# Reading a nanobody interface with a nuclear transport factor 2 family protein

The target is a nuclear transport factor 2 family protein from Acetobacteraceae: MDFAARKQLDPARRLQMLEDAEEIRWMKAYYAQVCDDKFTKDHVARPQEEIDAAVRPMVERVFAEDAVWGGSPNGEPPIQGREAIFQRLRISTWTFAMHYYVNPVIEVDGDRAHARWMLWEPCTAVDTNTAMWMSAVSEDDYIRTPAGWRLKNYVVHYKFLTPFDRPWTHR

The starting binder is a 114-residue nanobody: QVQLVETGGGLVQPGGSLRLSCTASGFKFSINPMTWYRQAPGKQRELVAVIYNDGSYTNYTDSVRGRFTISRDNTKNMVYLQMNSLKPEDTAVYYCNVMNSLSWGQGTQVTVSS

Predicted structure:
Amino acid sequence: MDFAARKQLDPARRLQMLEDAEEIRWMKAYYAQVCDDKFTKDHVARPQEEIDAAVRPMVERVFAEDAVWGGSPNGEPPIQGREAIFQRLRISTWTFAMHYYVNPVIEVDGDRAHARWMLWEPCTAVDTNTAMWMSAVSEDDYIRTPAGWRLKNYVVHYKFLTPFDRPWTHR
Amino acid sequence: QVQLVETGGGLVQPGGSLRLSCTASGFKFSINPMTWYRQAPGKQRELVAVIYNDGSYTNYTDSVRGRFTISRDNTKNMVYLQMNSLKPEDTAVYYCNVMNSLSWGQGTQVTVSS
Repeated sequence: MDFAARKQLDPARRLQMLEDAEEIRWMKAYYAQVCDDKFTKDHVARPQEEIDAAVRPMVERVFAEDAVWGGSPNGEPPIQGREAIFQRLRISTWTFAMHYYVNPVIEVDGDRAHARWMLWEPCTAVDTNTAMWMSAVSEDDYIRTPAGWRLKNYVVHYKFLTPFDRPWTHR
Repeated sequence: QVQLVETGGGLVQPGGSLRLSCTASGFKFSINPMTWYRQAPGKQRELVAVIYNDGSYTNYTDSVRGRFTISRDNTKNMVYLQMNSLKPEDTAVYYCNVMNSLSWGQGTQVTVSS
């Protein structure tokens, strides 16, 4: 629905659409913050108990019980179920990462929503001297529950993932 | 730097078994997920199996689920792939890797033919 058409809706429906989009933006930011906070500013992983204490509440708040997480750049099959997602996300497969989800297009249709995010992510590979960078598109499906919105399907489509000194033009 | 040495490949008849081994160095092995990949001639490299750092989680591509088993020994910096009920379509060069690394070993050839 374009913005001109949105202005013709009654005020309560317009407010609900704004609140829905704001909650979805917040959920994505929360996911990114918890993932990024696994590491100190010195690119050292935090103790596992601190990671678990942050990741478990985020997974429970952000993901549906039967959610699918397809965020691995390595061809790993999608991971289904909230507990399996927790077990995956508590593992640090980088030694540093920052998730910049930008330019969202969020489309709410009743109790379902879809969001397309652009991802920019500087990260450090297992070799702590190897700076990496990636560009990707995240395609997300959401469902409204009595307890709020939940991410139902998270899929990342990579544009590139390369070392900083061998960028996407030096394949 | 990350170094990976795969061994245990060979020629085997359909229905046979092989056990692949991978020695890994140049990173903190015990805290990193390990993967097996394979690449058949003319095809893209595909993930076969993954095992997380403590061994508590494994996952497999559908074509090998129930036939292949990934395991690890963190005291020896080794990861293994037990391959049972081998089929001709399992023929490929097999590579281990640490997840998200861009370094690759030479791989080990597995050939399944009658």

The target site is mostly loops. It offers hydrophobic side chains (I79, I91, W94, M132, L161) among polar and charged ones (N74, E76, R88, D127, R166). Numbering runs sequentially along each chain and follows no antibody scheme.

All structures and binding outcomes here are computer predictions, not measurements. Each mutant is built on, and compared with, the best design so far, called the reference.

## 1. Y57F, V98I and L102E

In this mutant, the predicted interaction with the target is strengthened. In CDR2, Y57 only grazes target I79, whereas F57 lies against I79, Q87, R88 and I91. In CDR3, position 98 moves from target V126 to D127, and position 102 trades nonpolar contact with target M132 and P163 for a salt bridge to R166.

The pose also shifts, and no single mutation can take the credit. All three carry forward.

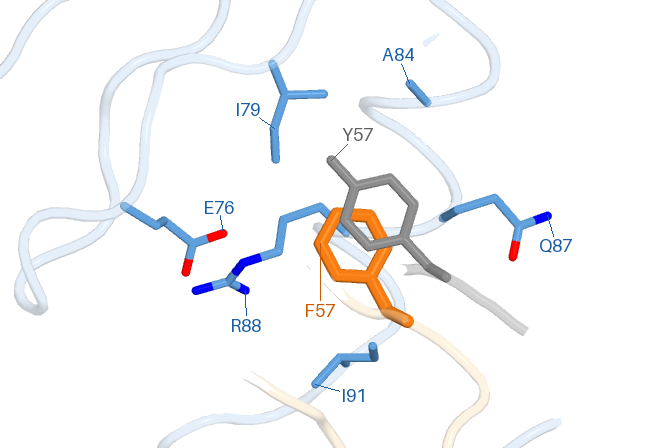
Y57F near target I79, Q87, R88 and I91, with the old side chain gray, the new one orange and target residues blue. Only one of the repeated predictions is pictured each time, with dashes for its possible hydrogen bonds; a bond that most other predictions lack is treated as absent in the text.

## 2. N59L

Against the reference, N59L likely loses heavily on binding. In CDR2, N59 hydrogen-bonds to target E76 and the backbone of P77. Leucine is similar in size but its side chain can make neither bond, which may be why the mutant cannot be placed reliably.

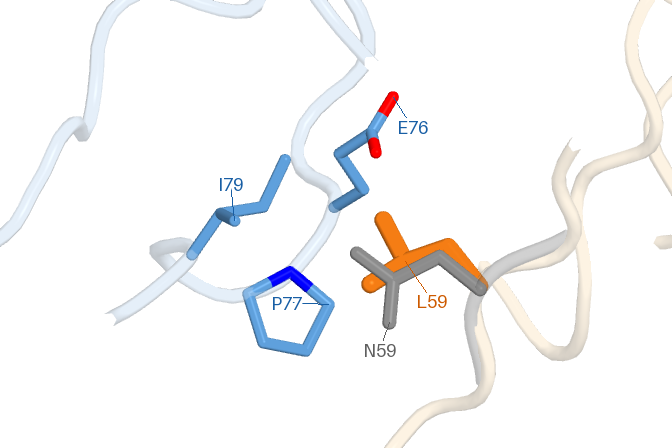
N59L laid onto the earlier pose, beside target E76, P77 and I79.

## 3. F57V

Binding-wise, F57V is predicted to be severely impaired, with no dependable binding mode. The binder's F57 ring spans target I79, Q87, R88 and I91. Valine is hydrophobic too, but probably too short to cover that surface.

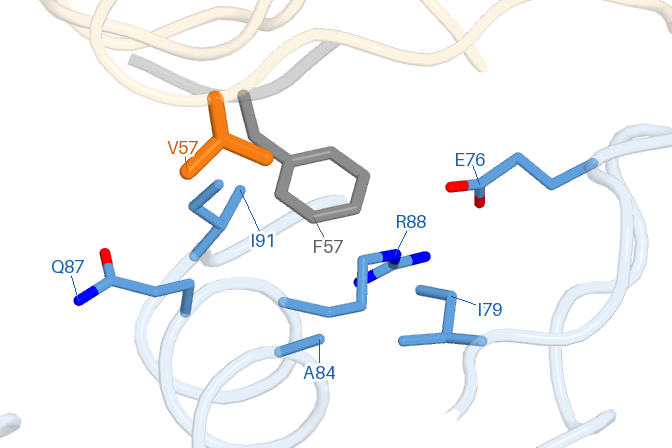
F57V with target I79, Q87, R88 and I91.

## 4. I31N and S101N

Compared with the reference, this mutant is predicted to bind better. In CDR1, I31 rests against target V126, which N31 hardly reaches, and binder N32 loses its contact there too. Position 101, in CDR3, has no stable partner before or after. The contacts do not explain the gain, but both mutations join the reference.

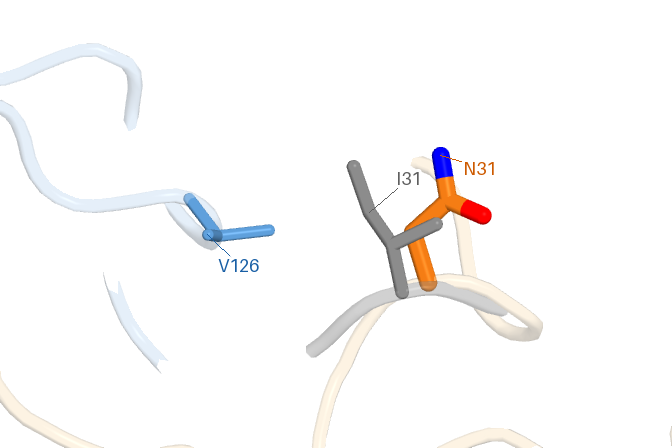
I31N beside target V126.

## 5. F57I, I98V and N100G

With these mutations, the modelled interaction is greatly weakened, and no trustworthy pose emerges. The binder loses its ring at 57, shortens the side chain touching target D127, and removes the one touching target M132. Glycine may also loosen CDR3, but these effects cannot be separated.

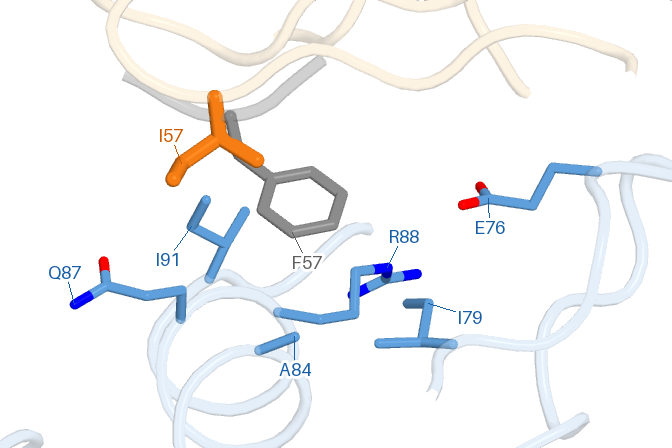
F57I laid onto the earlier pose, near target I79, Q87, R88 and I91.

## 6. N32L and N53F

This pair likely loses to the reference on binding by a wide margin, and its placement is uncertain. In CDR1, N32 touches target D127 and hydrogen-bonds to its backbone, while N53 in CDR2 has no lasting contact. Either the lost amide at 32 or the added bulk at 53 could be responsible.

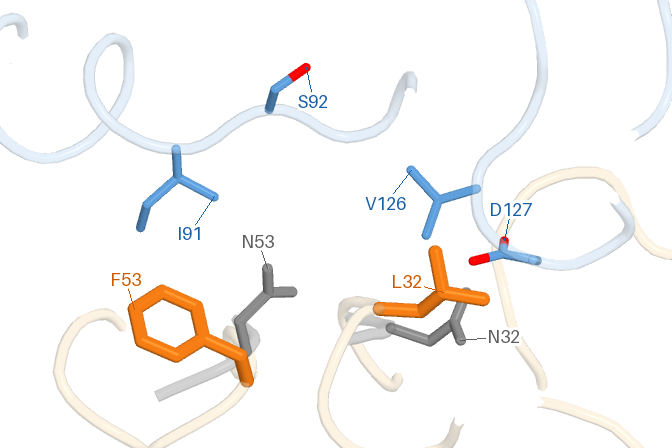
N32L and N53F laid onto the earlier pose, with target I91, S92, V126 and D127.

## 7. Y52E

Predicted binding is sharply impaired by Y52E. In CDR2, Y52 hydrogen-bonds to target E76 and R88 and lies against R88, I91 and T93. The mutant docks differently, with E52 meeting target L9 and D10 and forming a salt bridge to R13.

Losing the ring and bringing a negative charge near target E76 plausibly disfavors the original site. A new salt bridge means little when the whole binder has moved.

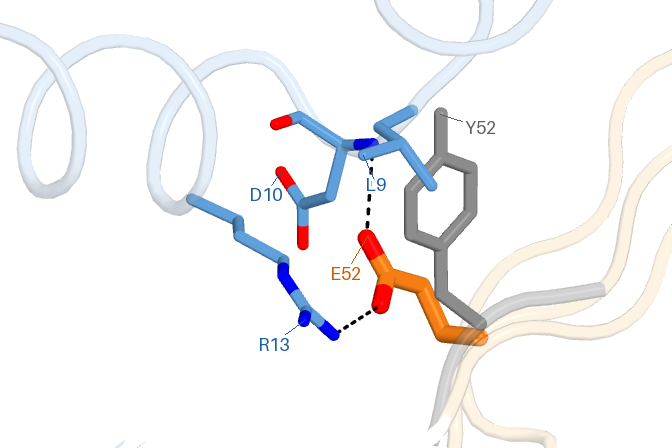
Y52E with the old binder laid onto the new pose, near target L9, D10 and R13.

## 8. F27Y, N59T and E102D

Set against the reference, this mutant's computed binding is far worse, with no convincing pose. In CDR1, F27 only brushes target D127, but N59 bonds to target E76 and P77, and E102 pairs with target R166. Threonine stays polar and aspartate stays negative, yet both are shorter and may fail to reach those partners.

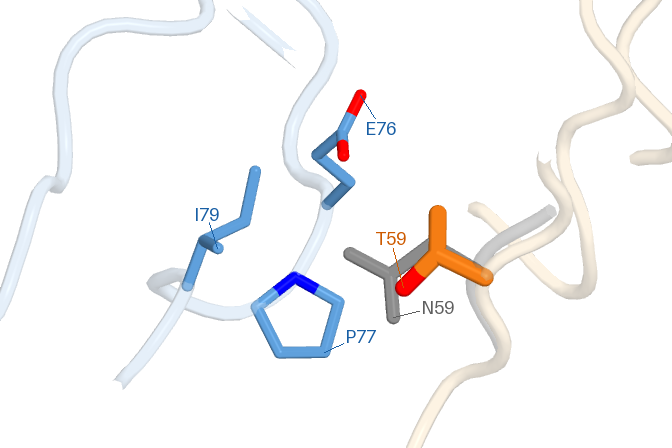
N59T laid onto the earlier pose, beside target E76, P77 and I79.

## 9. Y52F, F57I and E102V

Here the predicted interaction is much weakened, and the binder finds no clear placement. It gives up the Y52 hydroxyl near target E76 and R88, the F57 ring over target I79 and I91, and the charge facing target R166. Any of these losses could matter.

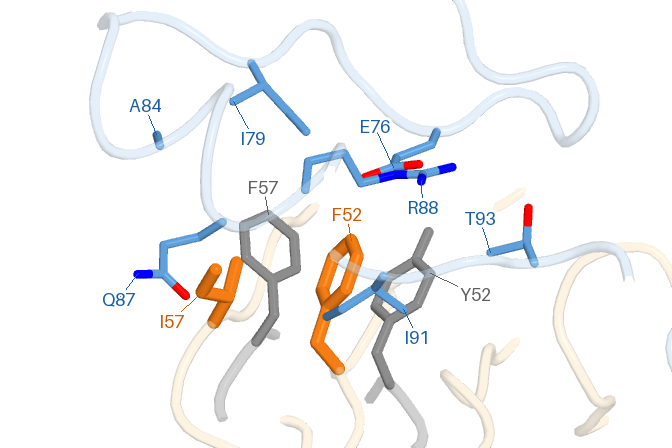
Y52F and F57I with target E76, I79, R88 and I91.

## 10. E102H

Against the reference, E102H likely loses on binding. The salt bridge to target R166 gives way to glancing contact with M132 and R166. Histidine is mostly neutral, so this single mutation suggests that the negative charge is useful.

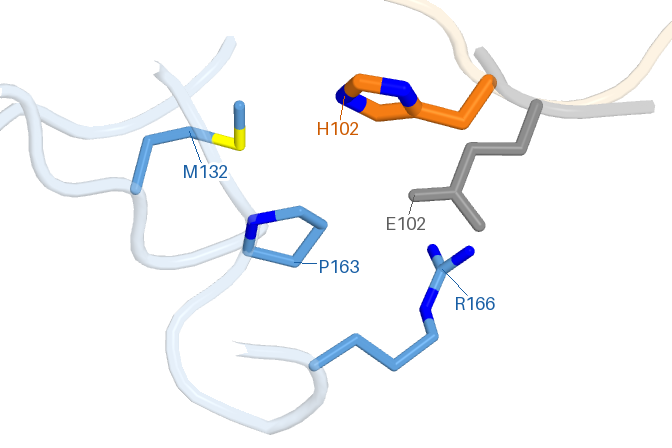
E102H near target M132, P163 and R166.

## 11. F57R

In binding terms, F57R is expected to be badly impaired, and its pose is unresolved. Arginine replaces the ring covering target I79 and I91 with a flexible, positive side chain. Burying that charge beside target R88 is probably costly.

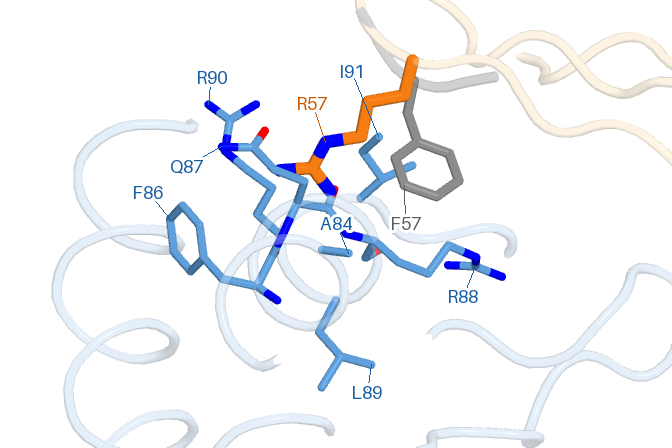
F57R laid onto the earlier pose, near target Q87, R88 and I91.

## 12. F57Y

Weighed against the reference, F57Y is judged about equivalent in predicted binding. Tyrosine keeps contact with target Q87, R88 and I91, though not I79. Binder N59 gains contact with target P77 but loses its hydrogen bond to E76, and binder Y52 parts from target T93.

Either ring seems acceptable, which cautions against crediting the first mutant's gain to Y57F alone. The reference keeps F57.

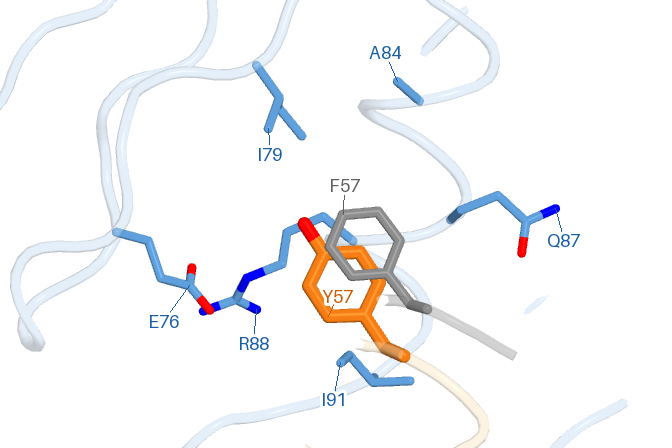
F57Y with target I79, Q87, R88 and I91.

## 13. Y52D, I98F and N100F

In this mutant, the computed interaction is drastically weakened, leaving no reliable pose to inspect. Aspartate removes the Y52 ring and puts an acid near target E76, while larger side chains replace those touching target D127 and M132. The earlier Y52E result makes Y52D a suspect, but this combination does not isolate it.

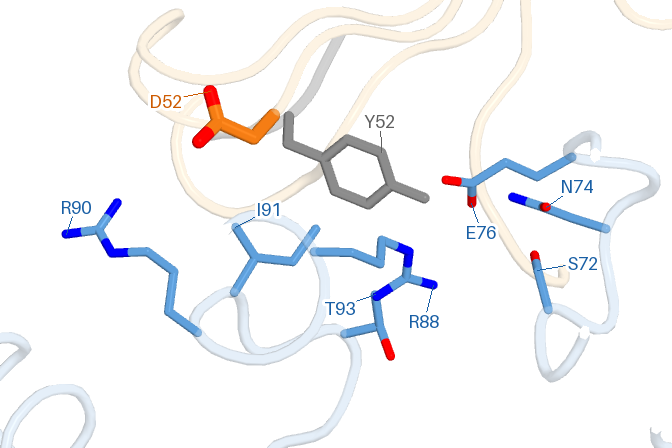
Y52D among target N74, E76, R88, I91 and T93.

## 14. Y52W and N100Q

This pair likely falls far behind the reference on binding, and no settled pose is found. Tryptophan is aromatic but bulkier than Y52 and lacks its hydroxyl, so it may fit poorly between target E76 and R88. Glutamine lengthens the side chain next to target M132 and could also contribute.

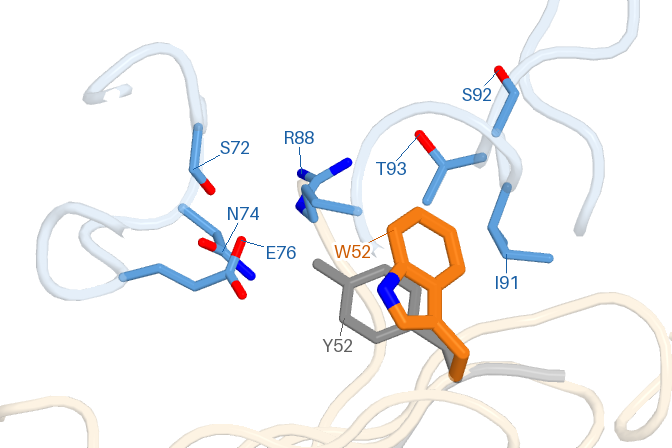
Y52W among target N74, E76, R88, I91 and T93.

## 15. N100F

Binding-wise, N100F is predicted to be improved. Where N100 contacts only target M132, F100 nestles against W94, A125, M132 and L161. A large nonpolar ring appears to suit this hydrophobic patch better than a small amide, and F100 enters the reference.

Mutant 13 also carries N100F, which shows how a combination can hide a useful mutation.

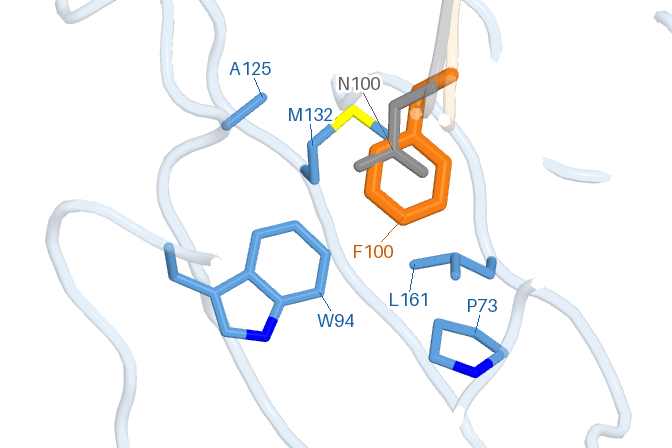
N100F with target W94, A125, M132 and L161.

## 16. N32A

Compared with the updated reference, N32A is judged better in modelled binding. In this comparison N32 sits against target V126, whereas A32 touches D127, and the backbone of binder M99 gains a hydrogen bond to target D127. The smaller side chain may let that target loop settle against CDR3. A32 carries forward.

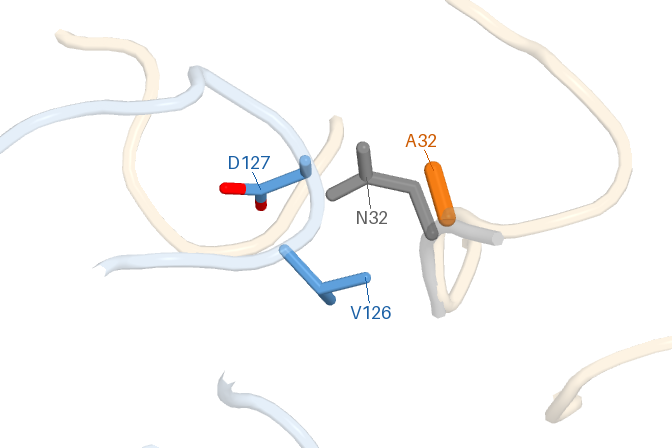
N32A beside target V126 and D127.

## 17. M99K

In the M99K mutant, the predicted interaction is weakened. This CDR3 position keeps its contact with target T93 and its backbone bond to D127, and gains a salt bridge to E76. However, both it and the binder's framework residue L47 lose contact with target N74. The new ion pair may not repay the lost packing and the cost of stripping water from lysine, so M99 stays.

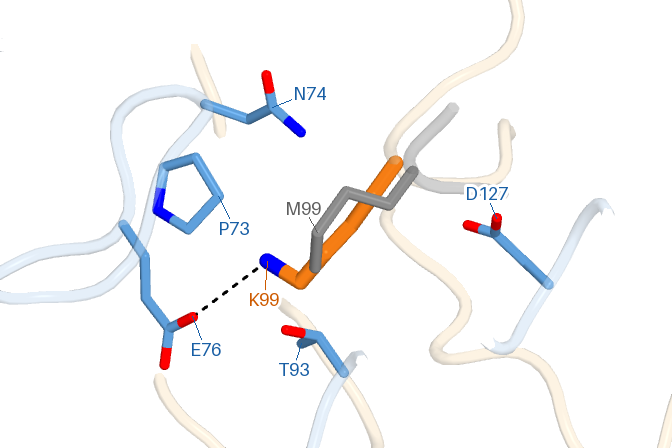
M99K with target N74, E76, T93 and D127.

## 18. V50I

Against the reference, V50I likely ties on binding. Both side chains lean on target E76 from CDR2. Binder Y52 picks up contacts with target E76 and T93 without evident benefit. The extra carbon seems merely tolerated, and V50 stays.

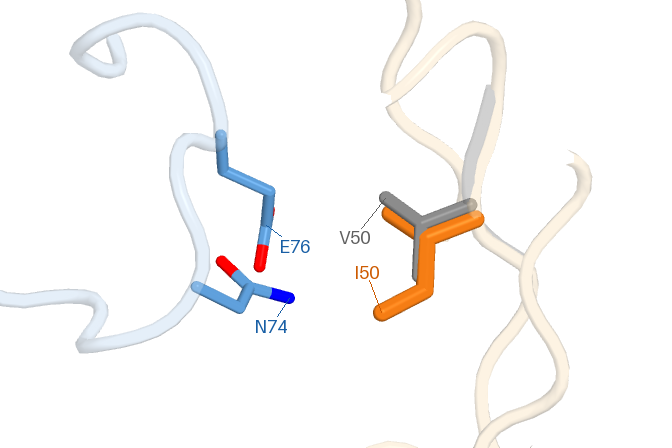
V50I beside target N74 and E76.

## The final design

The best design overall is mutant 16: QVQLVETGGGLVQPGGSLRLSCTASGFKFSNAPMTWYRQAPGKQRELVAVIYNDGSFTNYTDSVRGRFTISRDNTKNMVYLQMNSLKPEDTAVYYCNIMFNESWGQGTQVTVSS

It carries I31N, N32A, Y57F, V98I, N100F, S101N and L102E. Its predicted binding is far better than that of the starting design, and its interface is modelled with confidence.

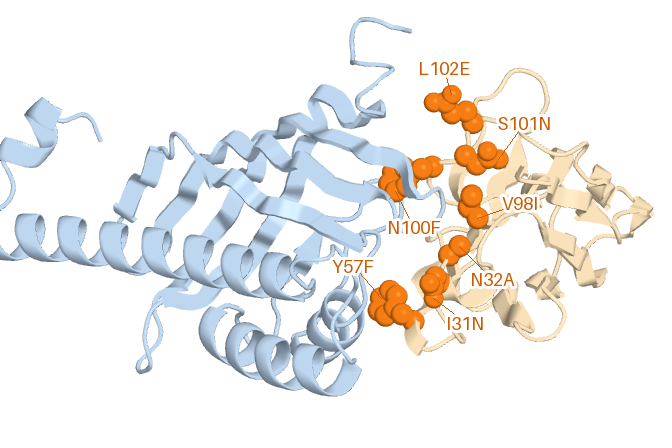
The final complex, with the target pale blue, the binder pale orange and side chains that differ from the start as orange spheres.

## What this target wants from a binder

In CDR2, the predictions favor tyrosine at 52, which combines hydrogen bonds to target N74, E76 and R88 with contact to I91. They favor phenylalanine or tyrosine at 57, over target Q87, R88 and I91, and asparagine at 59, facing target E76 and P77. Position 50 accepts valine or isoleucine.

In CDR3, they favor phenylalanine at 100 for the target's hydrophobic patch around W94 and M132, glutamate at 102 opposite target R166, and methionine over lysine at 99. A small alanine at 32 in CDR1 joins I98 and the CDR3 backbone around target D127.

The predictions argue against an acid at 52, a small aliphatic or positive side chain at 57, leucine at 59, and giving up the charge at 102. They also discourage adding a salt bridge at the expense of existing packing.